# Mutating a nanobody against a PD(D/E)XK endonuclease domain-containing protein

The target was a PD(D/E)XK endonuclease domain-containing protein.

Target sequence: MTSLIRNRNQVKQVIDFTGVQNGNMHPSDVDFVLEFDNHVLILGEVKRKYNKIPTGQKLILERIIDKWGEGGIALKVEHEYKDDKTNIPLDECVVTARYYKGNWTYFKEPKNFISYINKIGKHFNCSKCKF

Starting nanobody, numbered sequentially along the chain: QVQLVESGGGLVQAGASLRLSCAASGSTVNAPLSRMGWYRQAPGKQRELVAAITNAFGSTNYADSVKGRFTISRDRAKNMVYLQMNSLKPEDTAVYYCNFDAMPGPEDEESWGQGTQVTVSS

Folding the sequences together gives this model.
Amino acid sequence: MTSLIRNRNQVKQVIDFTGVQNGNMHPSDVDFVLEFDNHVLILGEVKRKYNKIPTGQKLILERIIDKWGEGGIALKVEHEYKDDKTNIPLDECVVTARYYKGNWTYFKEPKNFISYINKIGKHFNCSKCKF
Amino acid sequence: QVQLVESGGGLVQAGASLRLSCAASGSTVNAPLSRMGWYRQAPGKQRELVAAITNAFGSTNYADSVKGRFTISRDRAKNMVYLQMNSLKPEDTAVYYCNFDAMPGPEDEESWGQGTQVTVSS
Repeated sequence: MTSLIRNRNQVKQVIDFTGVQNGNMHPSDVDFVLEFDNHVLILGEVKRKYNKIPTGQKLILERIIDKWGEGGIALKVEHEYKDDKTNIPLDECVVTARYYKGNWTYFKEPKNFISYINKIGKHFNCSKCKF
Repeated sequence: QVQLVESGGGLVQAGASLRLSCAASGSTVNAPLSRMGWYRQAPGKQRELVAAITNAFGSTNYADSVKGRFTISRDRAKNMVYLQMNSLKPEDTAVYYCNFDAMPGPEDEESWGQGTQVTVSS
């Protein structure tokens, strides 16, 4: 399998938000975006198990997804890597929560990331939304 | 668990109309991230989607072979889903199954009815 991490040296550089700030306003990032044919939009935050999405970042996800409308979902995705130097393979992660139409749903049982994405694709009849 | 009961199948001539009904019951019938729909299976063929309607937005999706002839609709107050089938063709002959599919988050929640036979004679 060919890695999708482009330019590994450049990926190790962090983007420093210092200087693009007005009080509490500063750039935010999203760990991943999947968008399919202007139909399905999936925004994701990847966290170590038990970590929470910060309130400000959670609000940004909610606002973007709500503007997208039907087909827009935000996901909380978790991993159990404790070493902050290990690359996190997204296909080994699990989905533990989702945001849709004003509501966060937290799962009692985590769902495999690929399986959950494929179910979203089936639900919206979006044939390109599968892996 | 959602329970689904279909009705409205039968034997009709080509060009006729039928209306299929599906009554849904259960605690998750109104899950926002859910859909109901109709699949069909002809003898020797795989089950295929005919039409679906989402709960939250009411968006519809149709198989190409039925576009313009079939209409799916939902009565949320009665938890009913309907398939109006106009201009029926012999190729529409199949067992039609009502389907409920929800992603409320904890587990895959998919339910099927027992099916209703539609036979279209030439």

All structures and binding effects described here were predicted by computation, and none was measured in a laboratory.

## 1. R to L at position 35

Mutating R to L at position 35, in CDR1, improved predicted binding. The starting nanobody had no reliable placement on the target, whereas the mutant settled with L35 against target K122 and H123. Arginine may have been repelled by that lysine, while leucine could lie along its hydrocarbon stem. The mutant became the parent sequence.

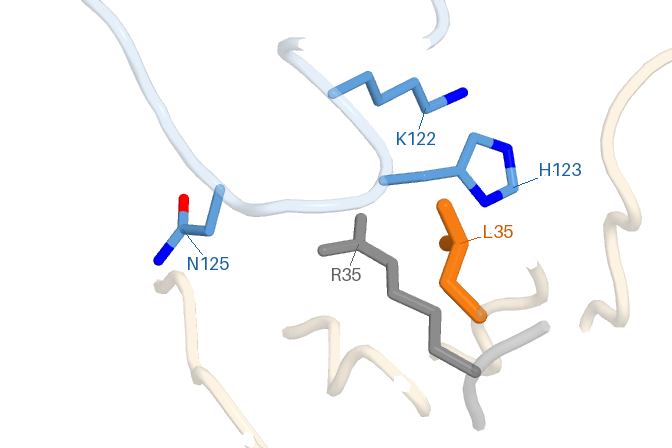
R to L at position 35 near target K122, H123 and N125, with the old side chain gray, the new one orange and target residues blue. Dashes in these pictures mark polar contacts in a single prediction; the description keeps to bonds found in a majority of the models.

## 2. L to Y at position 33

With L to Y at position 33, also in CDR1, the nanobody was far less likely to bind, by the model. L33 had nestled against target R98, Y100 and F124, and the mutant had no dependable pose. The space among these large side chains probably could not accommodate tyrosine. L33 was kept.

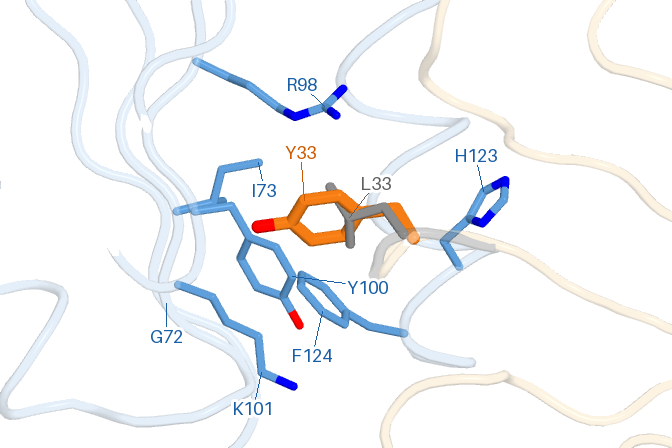
L to Y at position 33, laid onto the parent's pose, with target residues including R98, Y100 and F124.

## 3. T to H at position 54

In CDR2, T to H at position 54 greatly reduced predicted binding. T54 had rested on target H123, but with histidine the complex became uncertain. A ring in place of the compact threonine may have crowded this contact. The parent sequence stood.

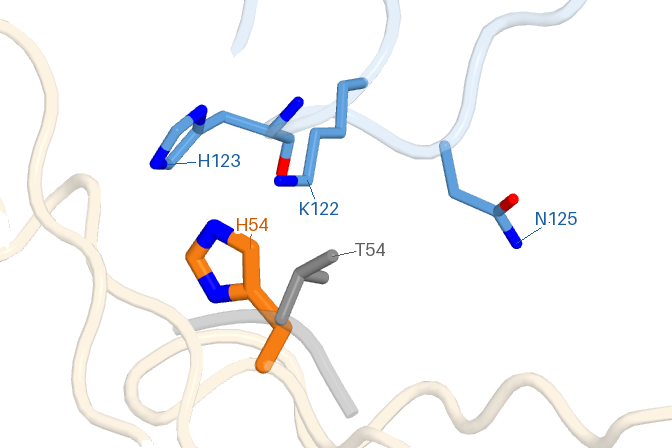
T to H at position 54, with target K122, H123 and N125.

## 4. P to R at position 104

Predicted binding was reduced by P to R at position 104, in CDR3. P104 had made a backbone hydrogen bond to target R98 and lain against K111 and K119. The mutant could not be placed reliably, plausibly because it brought another positive charge among these basic residues. It was discarded.

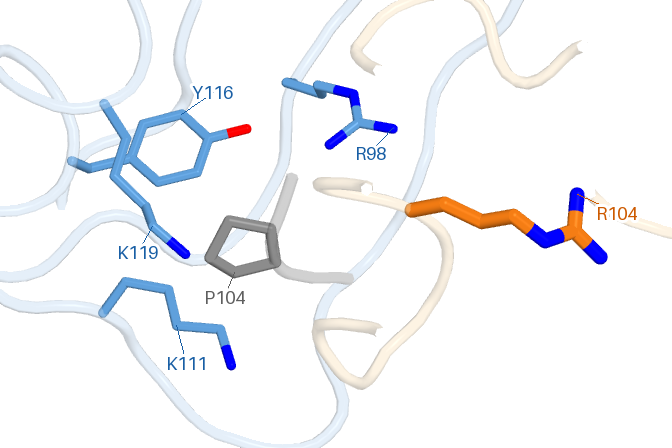
P to R at position 104, laid onto the parent's pose, with target R98, K111, Y116 and K119.

## 5. D to E at position 101

The CDR3 mutation D to E at position 101 made the nanobody more likely to bind, by the model. D101 had formed a salt bridge with target K122. E101 kept it, added another with K119 and hydrogen-bonded to H123. Since the charge was the same, the gain probably came from glutamate's longer reach. E101 joined L35 in the parent sequence.

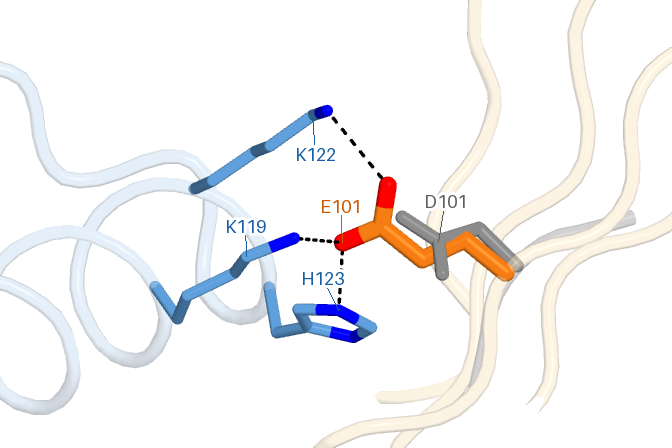
D to E at position 101, with target K119, K122 and H123.

## 6. S to D at position 34

After S to D at position 34, in CDR1, predicted binding was sharply reduced. The backbone of S34 had hydrogen-bonded to target H123, and no convincing complex emerged with aspartate. Even a backbone contact can depend on the side chain, and the carboxylate may have disturbed the loop's shape. S34 stayed.

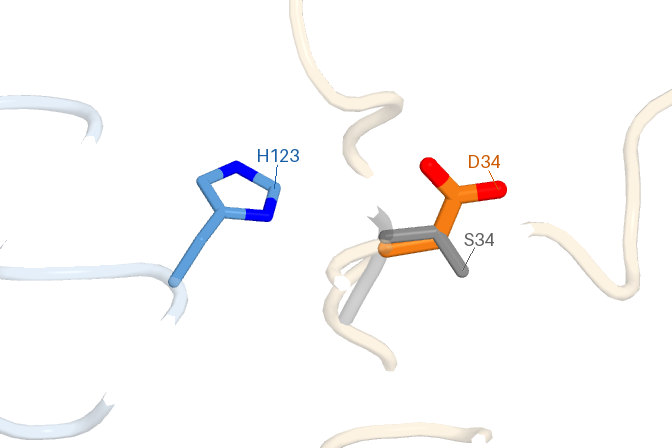
S to D at position 34, laid onto the parent's pose, with target H123.

## 7. L to N at position 35

Changing L to N at position 35 reduced predicted binding. Leucine had touched target K122 and H123, but asparagine reached only H123, and the hydrogen bond from nanobody E101 to H123 also disappeared. Together with step 1, this suggested a preference for a nonpolar side chain over a polar or positive one. L35 was retained.

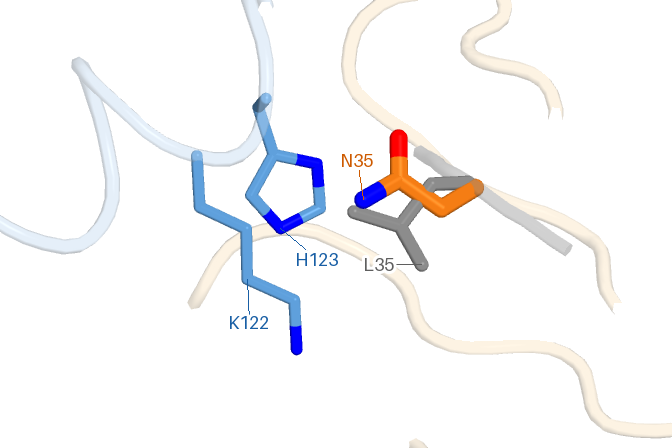
L to N at position 35, with target K122 and H123.

## 8. T to P at position 54

T to P at position 54 left the nanobody much less likely to bind, by the model. Threonine had leaned on target H123, whereas the proline mutant lacked a trustworthy pose. Proline restricts the backbone and removes its amide hydrogen, so both size and backbone geometry may have mattered at this position. The mutation was dropped.

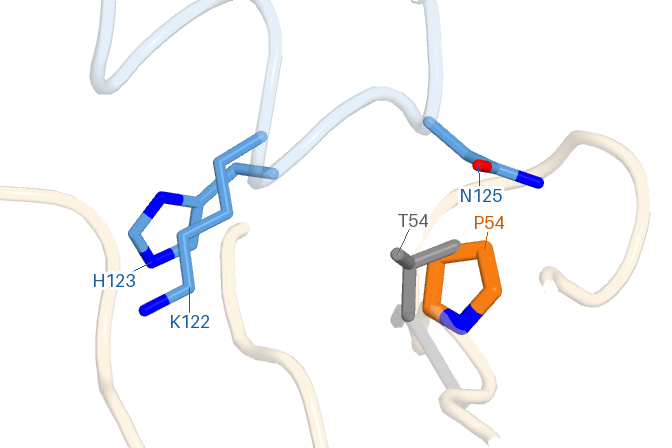
T to P at position 54, with target K122, H123 and N125.

## 9. F to K at position 57

Predicted binding was greatly reduced by F to K at position 57, in CDR2. F57 had lain against target H39, E70, G71 and F124, with a backbone hydrogen bond to E70. Although lysine might have paired with E70, the mutant found no clear position on the target. The patch apparently favored a broad aromatic surface, and F57 remained.

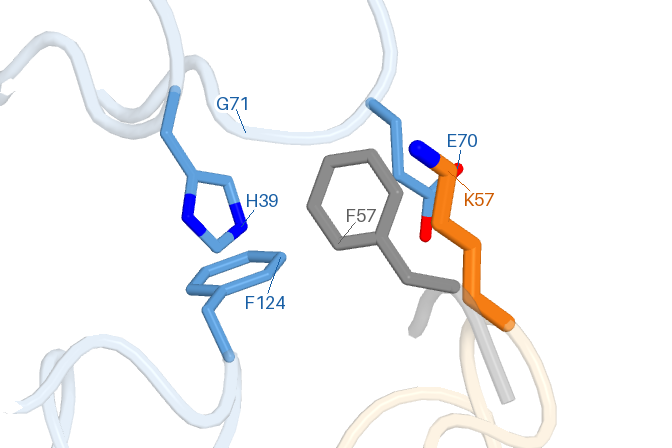
F to K at position 57, with target H39, E70, G71 and F124.

## 10. P to F at position 104

Mutating P to F at position 104 reduced predicted binding. In the current parent sequence, P104 made backbone hydrogen bonds to target R98 and Y116, while F104 only grazed R98. Because uncharged phenylalanine fared poorly as arginine had, bulk was a plausible common cause. The parent sequence was kept.

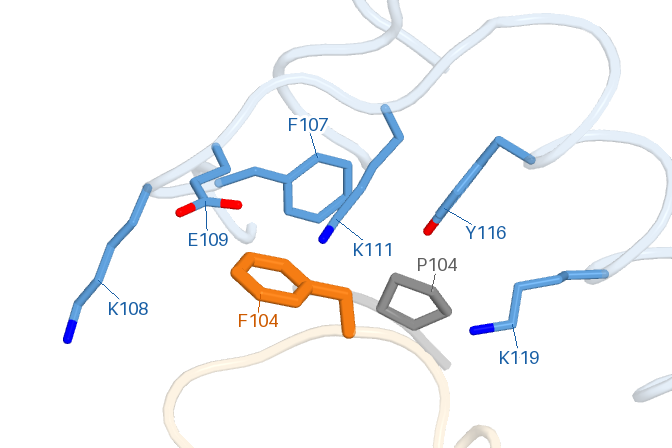
P to F at position 104, with target residues including K111, Y116 and K119.

## 11. M to Y at position 103

By the model, M to Y at position 103, in CDR3, made binding far less likely. M103 had fitted against Y116, K119, I120 and H123 on a target helix, and the mutant's placement was unresolved. Flexible methionine could presumably follow this surface in a way that a rigid ring could not. M103 stayed.

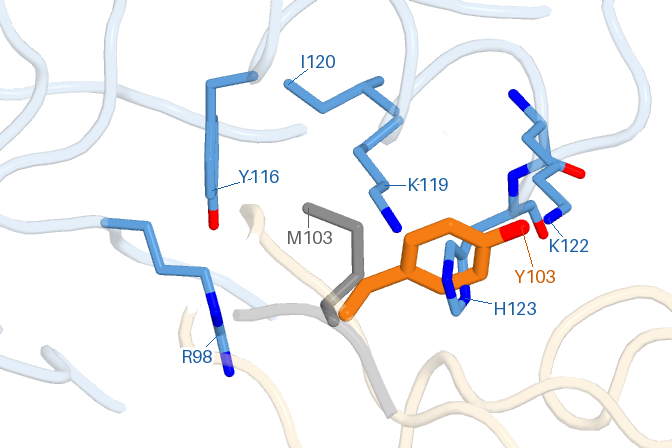
M to Y at position 103, laid onto the parent's pose, with target residues including Y116, K119, I120 and H123.

## 12. P to L at position 106

Further along CDR3, P to L at position 106 strongly reduced predicted binding. P106 had sat against target T105, and leucine gave no reliable complex. That modest contact hardly explained so large an effect, so proline may also have held the loop in shape. It was retained.

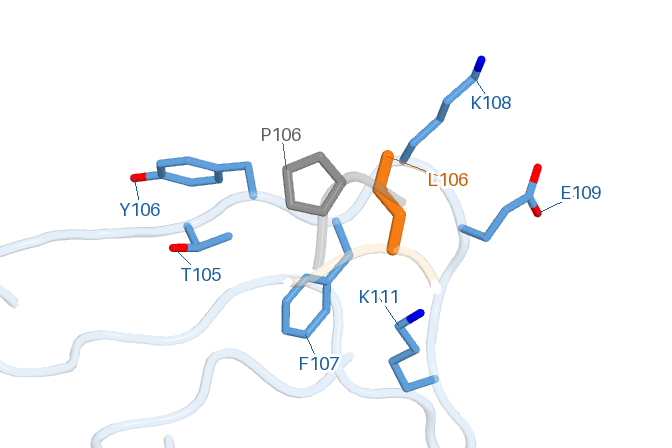
P to L at position 106, with target residues including T105, Y106, F107 and K108.

## 13. A to T at position 102

Predicted binding was essentially unchanged by A to T at position 102, in CDR3. Both residues merely brushed target H123, so the larger side chain seemed to be tolerated without adding anything. The mutation was not carried forward.

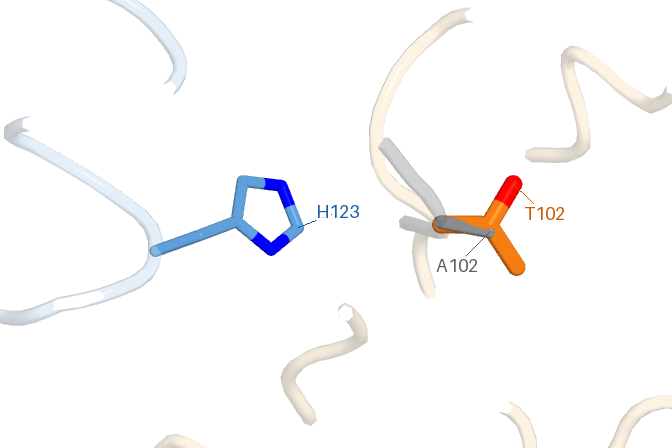
A to T at position 102, with target H123.

## 14. P to H at position 32

With P to H at position 32, in CDR1, the nanobody was about as likely to bind as before, by the model. P32 had rested on target Y100, and histidine touched K101 as well. The added contact brought no evident benefit, and the parent sequence kept P32.

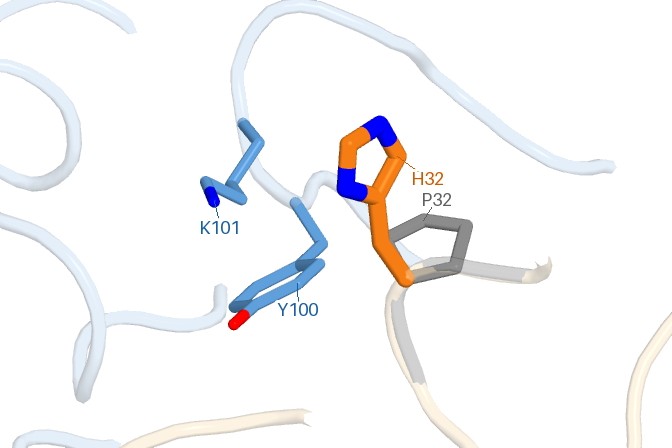
P to H at position 32, with target Y100 and K101.

## 15. P to S at position 104

P to S at position 104 improved predicted binding. The backbone hydrogen bond to target R98 persisted, while that to Y116 gave way to one with T105. Nearby, nanobody P106 gained a backbone-to-backbone hydrogen bond with target K108, and nanobody E107 came to rest against the same lysine. Serine, smaller than arginine or phenylalanine and more flexible than proline, may have let CDR3 settle more closely. S104 entered the parent sequence.

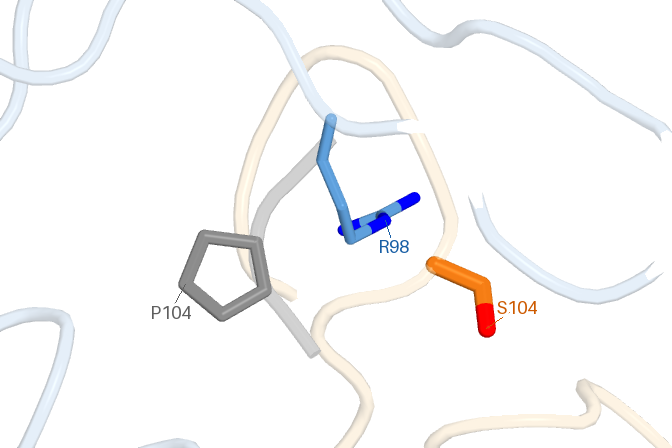
P to S at position 104, with the previous nanobody laid onto the new pose beside target R98.

## 16. A to S at position 102

Changing A to S at position 102 made binding more likely, by the model. Serine, like alanine and threonine, had only marginal contact with target H123, so the contacts at this position did not explain the gain. S102 was carried forward.

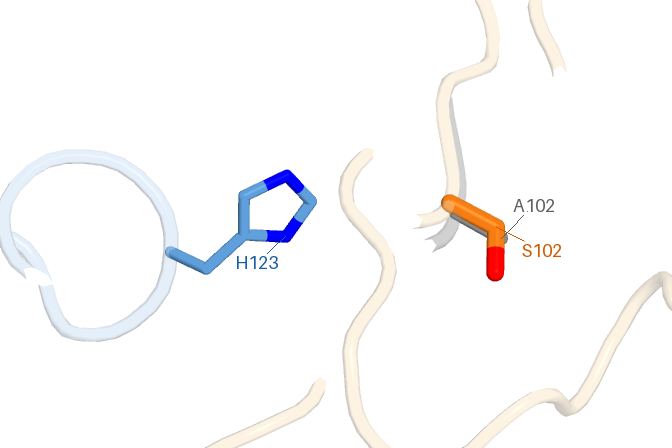
A to S at position 102, with target H123.

## The resulting design and what the target favored

The best design was the product of step 16: QVQLVESGGGLVQAGASLRLSCAASGSTVNAPLSLMGWYRQAPGKQRELVAAITNAFGSTNYADSVKGRFTISRDRAKNMVYLQMNSLKPEDTAVYYCNFESMSGPEDEESWGQGTQVTVSS

It combined R to L at position 35, D to E at position 101, A to S at position 102 and P to S at position 104. Predicted binding was greatly improved over the start, although the modelled interface was only moderately certain.

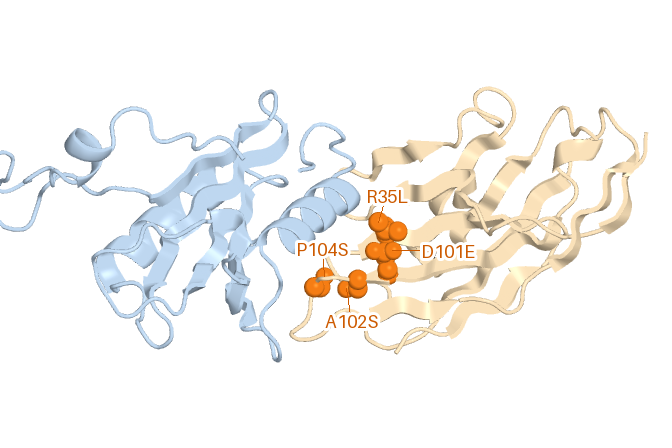
The whole final complex, with the target pale blue, the nanobody pale orange and side chains that differ from the start as orange spheres.

The predictions favored a binder that fitted closely around target H123 and F124. On the nanobody, that meant leucines at 33 and 35, compact threonine at 54, aromatic phenylalanine at 57 and flexible methionine at 103. The target's lysines were met by acidic CDR3 residues: in the final model, E101 formed a salt bridge with target K122, E107 with K108, and D108 with K111 and K119, although positions 107 and 108 were never varied. Serines at 102 and 104 and proline at 106 were also preferred.

The predictions argued against bulkier rings at nanobody positions 33, 54 and 103, large side chains at 104, positive charge at 35 or 57, and asparagine at 35. They also disfavored mutations that may have upset the backbone: aspartate at 34, proline at 54 and leucine at 106.